The starting design is a nanobody that sits against its target, a bacterial DUF427 domain-containing protein, mainly through its CDR3 loop. Every structure and binding outcome here is a prediction, with no experimental measurement behind it.

Target: MAHPEIKEPSAGHPITIEPTKGRVQVRVNGELVADTTAALGLREATLPAVQYIPIADVIQDRLTRTDTSTYCPFKGNASYYSVTTSAGDTVDDVIWTYEQPYPAVEKIAGHVAFYPDKADISVSDQ

Starting nanobody: QLQLVESGGGLVQPGGSLRLSCEASGFAVRDNLMGWYRQAPGKQRELVAFIEGDGSTEYADSVKGRFTISRDNAKNTVYLQMNSLRPEDTAIYYCAAIVYSRGHSIFYWGKGTPVTVSS

Structure prediction before any mutation:
């Protein structure tokens, strides 16, 4: 099924990407699964900032890439990961990522983001 | 659960009119970009019309002056009024949304409602 036209960010739909100052940690069901000082903060339109975390800073043996896919006209196709904790709990599609992001947001290539209703994301000064 | 449910399609004679409806659930139409696409047999899916959160609208050149997109925020519904229909408007019409929720923007399609314009 064909996707709609690629849209560029504009004054009506701005996107900015800036390095996050500080340390970003992500916990899934209490278990630390990501820890980085190299996160990117992405602000889109009126949404709160989203932490994009280098995938290398996520515990790799807990991730399962799923068949879920979504599309954003500004960012491209999103792929998804589930996380399985050491206790054996799986949180489905808790991570999204743009593996081939559109040029306007190419900085987020190689990064993943976590759903805040499925994971605990903290940003601390340090 | 996000859903888009189209209705109002059917068979109509050239020069006739139809009003398509798209009822959204799981998000508010007022806060998101809503629109209509169509796909004719053997062709790629194309934009028909969009309405933004501030109420501004955009139309494909092929439908300007004949089609009107509107919404009823209280019913969480988007409409496409199609007047002066032509055989070339025959297509499956899809409601679409760019939903700004859960930390990013995601494009969704409805299931589609068929429109046939023939004598």
């Amino acid at each position: 099924m064909a996707h709609p036209e690629i849209k560029e960010p504009s004054a009506g739909h701005p996107i900015t990407i800036e390095p996050t100052k500080g340390r970003v940690q992500v916990r899934v069901n209490g278990e630390l699964v990501a820890d980085t000082t190299a996160a990117l903060g992405l602000r889109e339109a009126t949404l709160p900032a989203v932490q994009y975390i280098p995938i290398a800073d996520v515990i790799q043996d807990r991730l399962t890439r799923t068949d879920t896919s979504t599309y954003c006209p500004f960012k491209g196709n999103a792929s998804y990961y589930s996380v399985t904790t050491s206790a054996g709990d799986t949180v489905d599609d808790v991570i999204w990522t743009y593996e081939q992001p559109y040029p306007a947001v190419e900085k987020i290539a190689g990064h993943v983001a976590f759903y805040p209703d499925k994971a605990d994301i903290s940003v601390s000064d340090q | 659960q996000l859903q888009l449910v189209e209705s109002g399609g059917g068979l109509v004679q050239p020069g006739g009119s139809l009003r398509l409806s798209c009822e959204a659930s799981g998000f508010a139409v007022r806060d998101n970009l809503m629109g209509w696409y169509r796909q004719a047999p053997g062709k790629q899916r194309e934009l028909v019309a969009f309405i933004e959160g501030d109420g501004s609208t955009e139309y494909a050149d092929s439908v300007k002056g004949r089609f009107t997109i509107s919404r009823d925020n209280a019913k969480n519904t988007v409409y496409l009024q199609m007047n002066s229909l032509r055989p070339e408007d025959t297509a499956i019409y899809y409601c679409a949304a760019i939903v700004y929720s859960r930390g990013h923007s995601i494009f969704y399609w409805g299931k589609g409602t068929p429109v046939t314009v023939s004598s």

Residues are numbered sequentially along each chain, not by an antibody scheme. CDR3 reaches from target H13 and L47, past the aromatic residues W96 and Y115, to the target strand carrying T70 and Y71. Binder framework residues Y37 and W109 rest against target P4. This design is the first reference, and substitutions carry forward only when a design outranks the current reference.

## Design 1: R102Y

Binder R102 lies against target Y115 and forms a salt bridge with D117, close to the like charge of K118. With tyrosine here, predicted binding is essentially unchanged. The ring touches target Y115, P116 and D117 and hydrogen-bonds to D117, which may roughly repay the lost salt bridge. The reference keeps arginine.

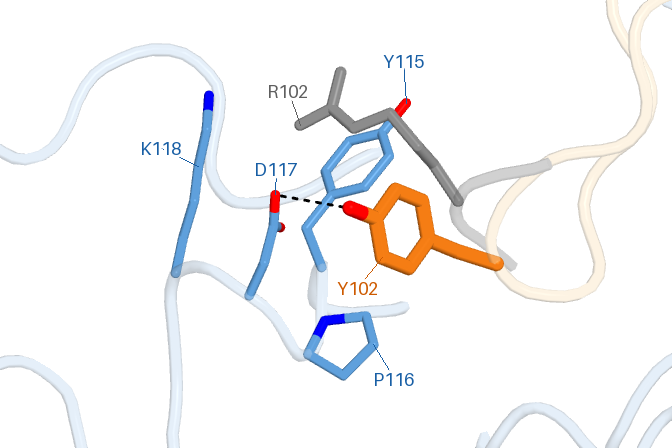
R102Y beside target Y115, P116, D117 and K118, with the old side chain gray, the new one orange and target residues blue. These views use one predicted model apiece and draw its polar contacts as dashes; the text counts only contacts that most of the models share.

## Design 2: H104K

Lysine replaces binder H104, which hydrogen-bonds to target W96, Y98 and Y115 and nestles against W96 and Y115. The design ranks far worse, and no reliable bound structure emerges. A likely reason is the cost of burying a full positive charge among these aromatics.

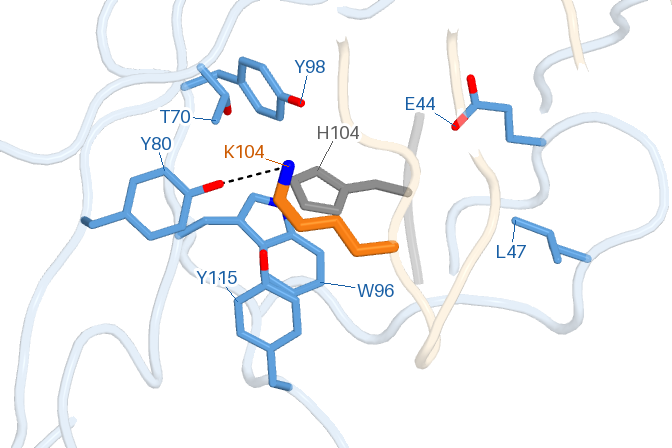
H104K among target residues including Y80, W96, Y98 and Y115.

## Design 3: Y100N/I106W

Binder Y100 contacts target H13 and L47, with a hydrogen bond to H13, while binder I106 rests on target T70. After both substitutions, predicted binding is weaker and the nanobody's placement is uncertain. Asparagine may cover too little surface, or tryptophan may crowd the strand, but the effects cannot be separated.

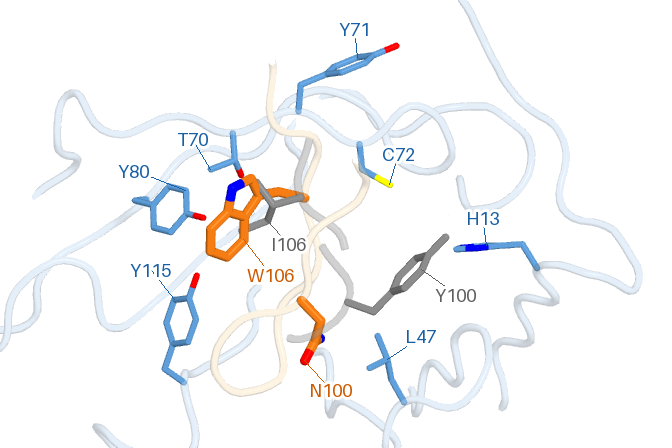
Y100N/I106W with target H13, L47, T70 and Y71 among the residues drawn.

## Design 4: H104Y/S105Y

Tyrosines replace binder H104, in the target's aromatic pocket, and S105, which hydrogen-bonds to target E44. This design is far inferior by the score. It has no dependable bound arrangement, perhaps because adjacent large rings need more room than the site offers.

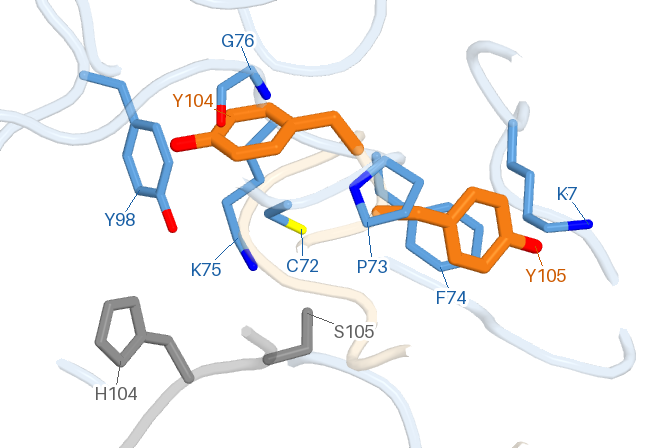
H104Y/S105Y laid onto the reference pose, near target C72, F74, K75 and Y98.

## Design 5: G103Y/I106Y

Binder G103 only grazes target L47, V50 and W96, and binder I106 meets target T70. With tyrosine at both positions, the design ranks worse and cannot be placed with confidence. The loop may need glycine's small size or flexibility, although added bulk at 106 could also be responsible.

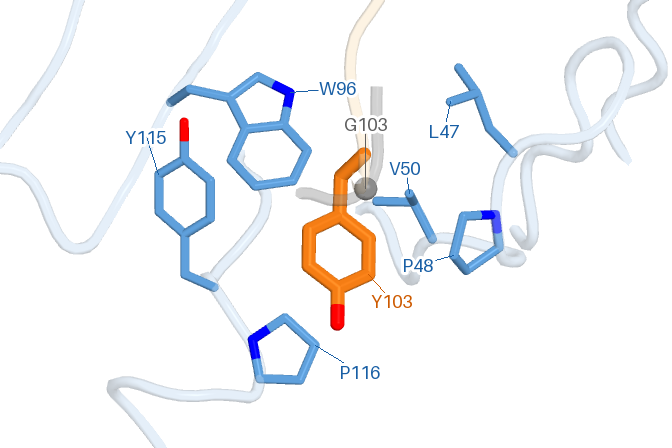
G103Y near target L47, V50, W96 and Y115.

## Design 6: Y100H/H104Y

This pair exchanges ring types between binder Y100, against target H13 and L47, and binder H104, against target W96 and Y115. Predicted binding is greatly reduced, leaving no trustworthy contacts to inspect. Design 4 shares H104Y, which suggests that tyrosine is too large there, though neither design isolates it.

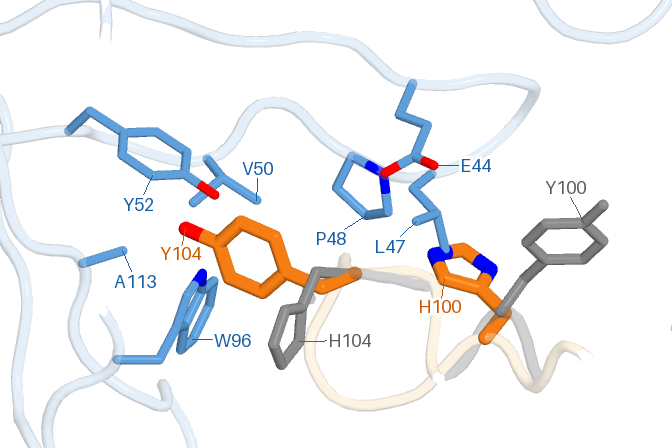
Y100H/H104Y laid onto the reference pose, near target E44, L47, V50 and W96.

## Design 7: I106W/F107N

Binder I106 touches target T70. Its neighbor F107 lies against target P4, Y71 and P73 and makes a backbone hydrogen bond with Y71. The doubly substituted design is expected to be a much weaker binder, and its position on the target is unresolved. Lost nonpolar surface at 107 may compound crowding at 106.

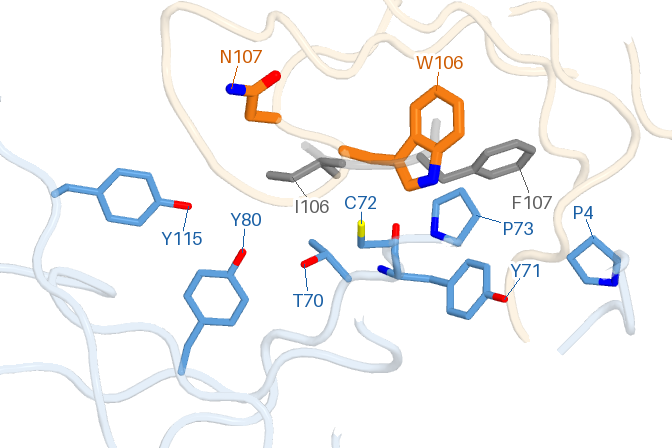
I106W/F107N beside target P4, T70, Y71 and P73.

## Design 8: S105L

Leucine takes the place of binder S105, the hydrogen-bond partner of target E44. Predicted binding is weaker, with no convincing complex. Leucine is larger and lacks a hydroxyl, so it probably suits this polar spot poorly.

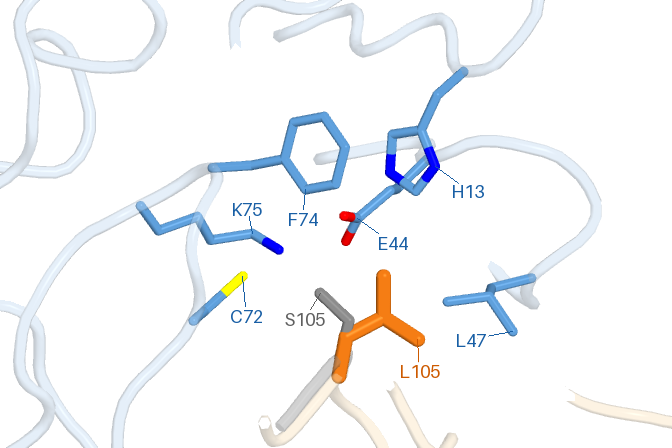
S105L near target H13, E44, F74 and K75.

## Design 9: H104Q

Glutamine replaces binder H104 and its hydrogen bonds to target W96, Y98 and Y115. Predicted binding is much stronger, and this design becomes the reference.

Q104 stays against target W96 and Y115 while hydrogen-bonding to Y98 and now Y80. Its neutral, flexible amide plausibly reaches these hydroxyls without lysine's charge or tyrosine's bulk. Elsewhere, binder E52, I98 and Y100 gain contact with target G12, F74 and A45, respectively.

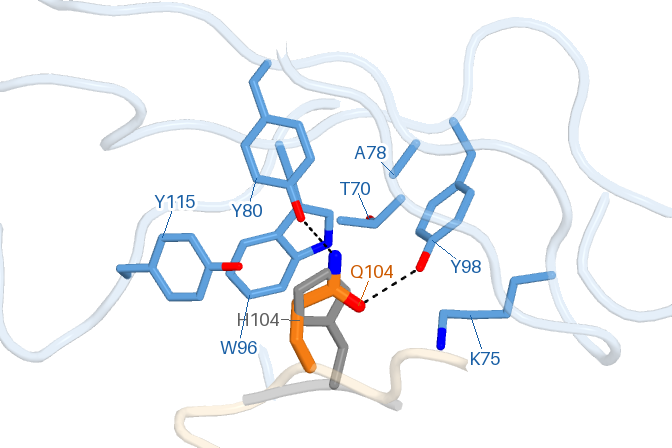
H104Q among target residues including Y80, W96, Y98 and Y115.

## Design 10: F107P

Proline replaces binder F107, which covers target P4, Y71 and P73 and pairs with the Y71 backbone. The design ranks far worse than the new reference and has no reliable pose. Proline lacks a backbone NH and restricts the chain's shape, so it probably disrupts the strand pairing.

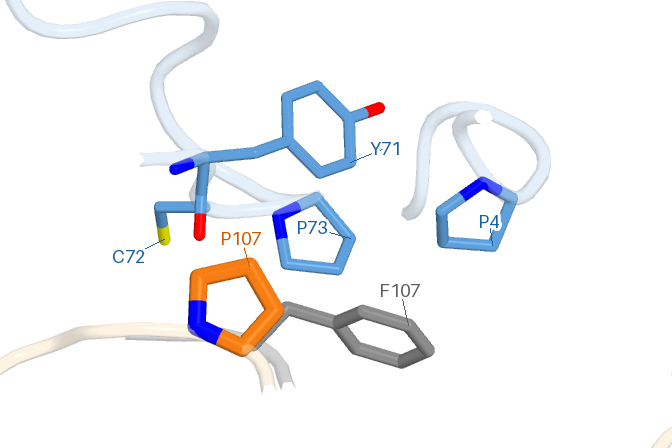
F107P laid onto the reference pose, beside target P4, Y71, C72 and P73.

## Design 11: F107I

The same binder phenylalanine, against target P4, Y71 and P73, now becomes isoleucine. Predicted binding is reduced. I107 keeps the backbone hydrogen bond and still touches Y71 and P73. Target P4 loses binder residues 37, 107 and 109 and meets binder E46 instead. A side chain that branches next to the backbone may fit awkwardly here and shift the nearby framework contacts.

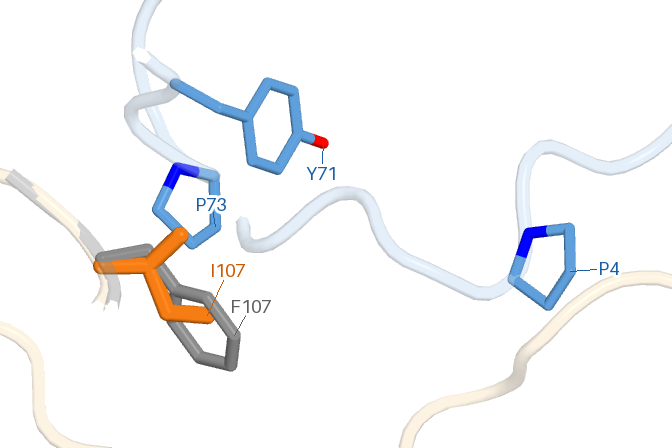
F107I with target P4, Y71 and P73.

## Design 12: S105N

In the current reference, binder S105 hydrogen-bonds to target E44 and K75. With asparagine, the design is far inferior by the score. N105 keeps the bond to E44 but not K75, and binder Y100 loses touch with target A45. Together with S105L, this suggests that the position needs small size as well as polarity.

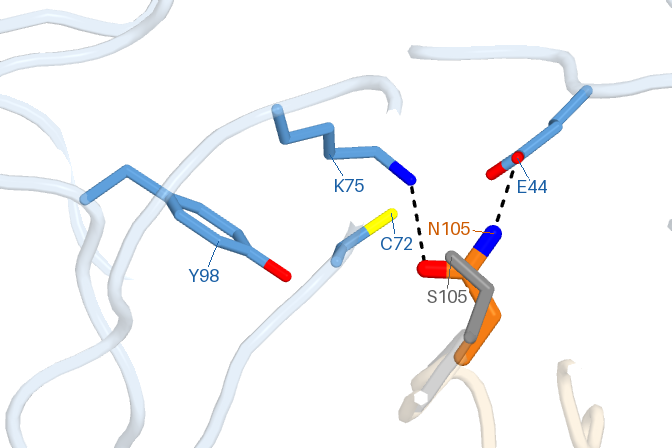
S105N with target E44, C72, K75 and Y98.

## Design 13: E52Y

In CDR2, tyrosine replaces binder E52, which touches target G12. The design ranks better and becomes the reference. Y52 lies against both G12 and H13 of the target, so a broad ring likely covers this loop better than a charged carboxylate does.

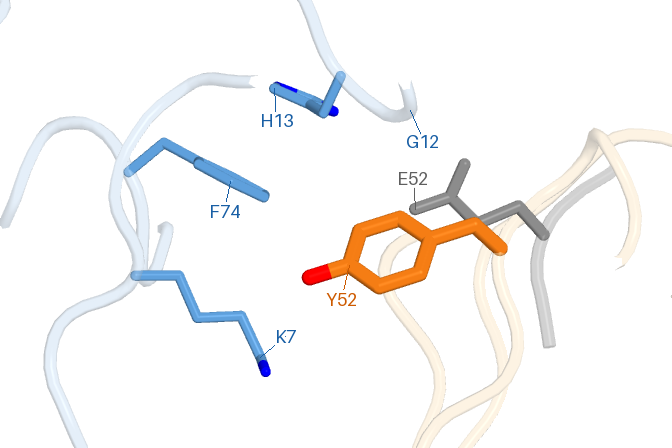
E52Y with target K7, G12, H13 and F74.

## Design 14: G53I/R102H

Binder G53 has no persistent target contact, while R102 touches target Y115 and forms a salt bridge with D117, near K118. Predicted binding is improved, and both substitutions carry forward.

H102 lies against target Y115, P116 and D117, and I53 still finds no steady partner. Binder Y52 gains a hydrogen bond to target K7, and target E44 switches its bond from binder S105 to Y100. Less repulsion from target K118 may help, but R102Y also removed the charge without a gain, and neither substitution here is tested alone.

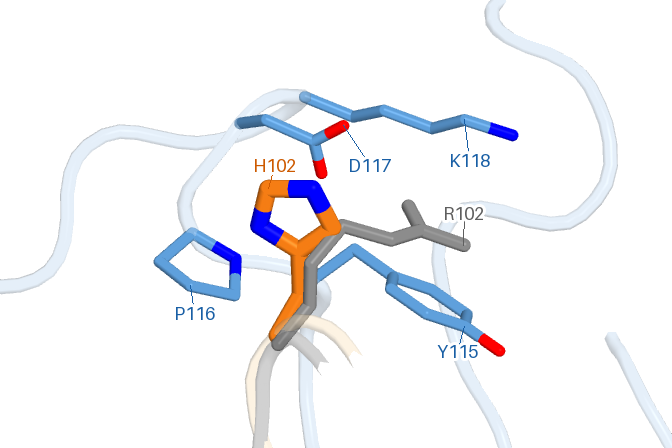
R102H with target Y115, P116, D117 and K118.

## Design 15: I98V

Binder I98, resting on target P73 and F74, is trimmed to valine. The design ranks about the same, so the reference stands. V98 reaches only P73, and target K7 trades binder Y52 for binder L47. Small losses and gains around the interface appear to cancel.

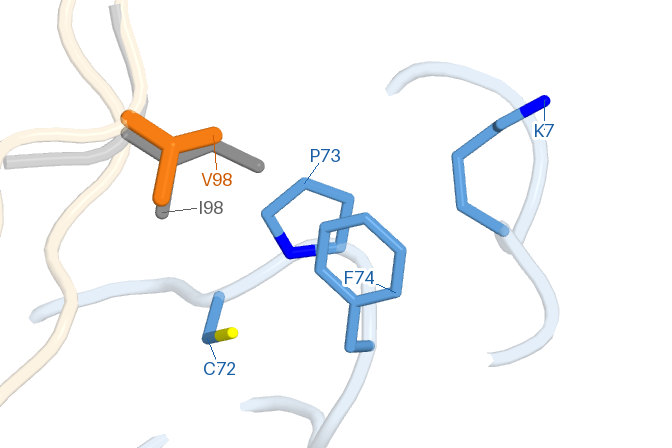
I98V with target K7, C72, P73 and F74.

## Design 16: I98V/Y100L/F107M

Binder I98 touches target P73 and F74, Y100 hydrogen-bonds to target H13 and E44 beside L47, and F107 covers target P4, Y71 and P73. With all three replaced, the design is expected to be a stronger binder and becomes the reference.

V98 meets target P73, and L100 lies against target H13 and L47 without hydrogen bonds. M107 keeps the backbone pairing and contact with target Y71 and P73, while binder S105 regains its bond to target E44. Since I98V alone changes little, the gain probably involves Y100L, F107M or the combination. M107, like I107, misses target P4, so that contact alone seems not to explain design 11.

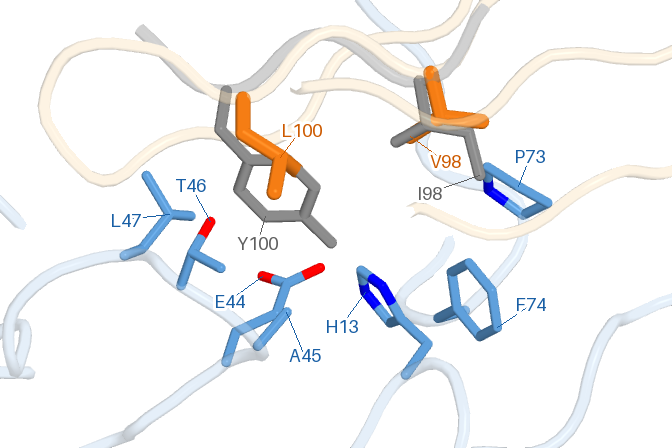
I98V/Y100L near target H13, E44, L47, P73 and F74.

## Design 17: D54L

Leucine replaces binder D54, which only brushes target A11 and G12. Predicted binding is about the same, and the substitution is not kept. L54 makes no lasting contact, so the position is probably too peripheral to matter much.

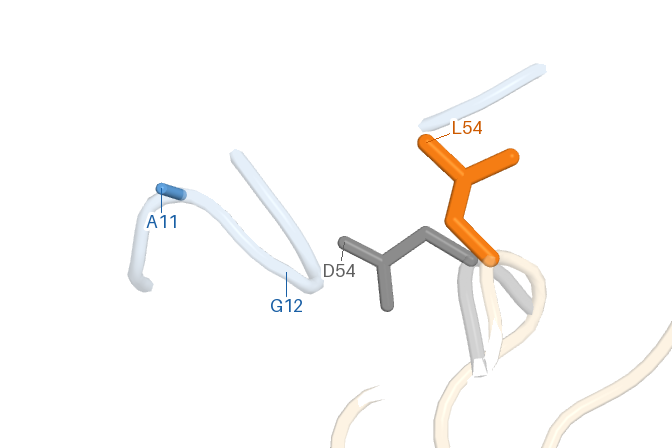
D54L with target A11 and G12.

## The final design

Design 16 ranks best overall. It carries E52Y/G53I/I98V/Y100L/R102H/H104Q/F107M, its interface is modelled with confidence, and its predicted binding is far stronger than that of the starting design.

Final nanobody: QLQLVESGGGLVQPGGSLRLSCEASGFAVRDNLMGWYRQAPGKQRELVAFIYIDGSTEYADSVKGRFTISRDNAKNTVYLQMNSLRPEDTAIYYCAAVVLSHGQSIMYWGKGTPVTVSS

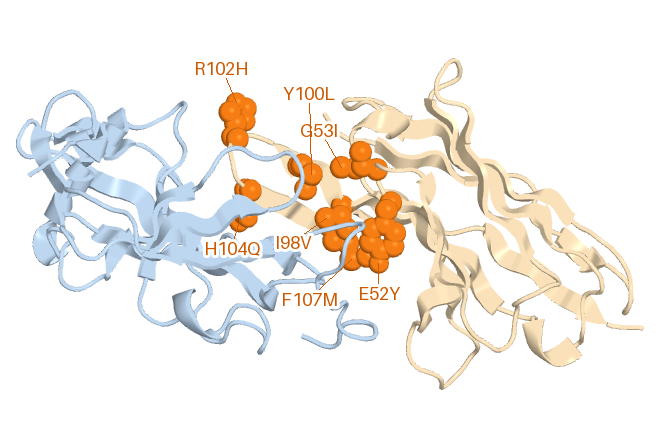
The whole final complex, target pale blue and binder pale orange, with side chains that differ from the start as orange spheres.

## What this target wants

The predictions favor a compact, polar center in CDR3. Glutamine at binder position 104 bonds to target Y80 and Y98 while lying against W96 and Y115, and serine at 105 reaches target E44 and K75. Binder position 107 needs a backbone able to pair with target Y71, plus a nonpolar side chain such as phenylalanine or methionine over Y71 and P73.

Around that center, they favor tyrosine at binder 52 against target G12 and H13. They accept isoleucine or valine at 98, tyrosine or leucine at 100, and histidine, tyrosine or arginine at 102, where a salt bridge appears optional.

They argue against lysine at 104, larger side chains at 105, and proline or isoleucine at 107. Large aromatics at 103, 104 and 106 also look unfavorable, though that evidence comes only from paired substitutions.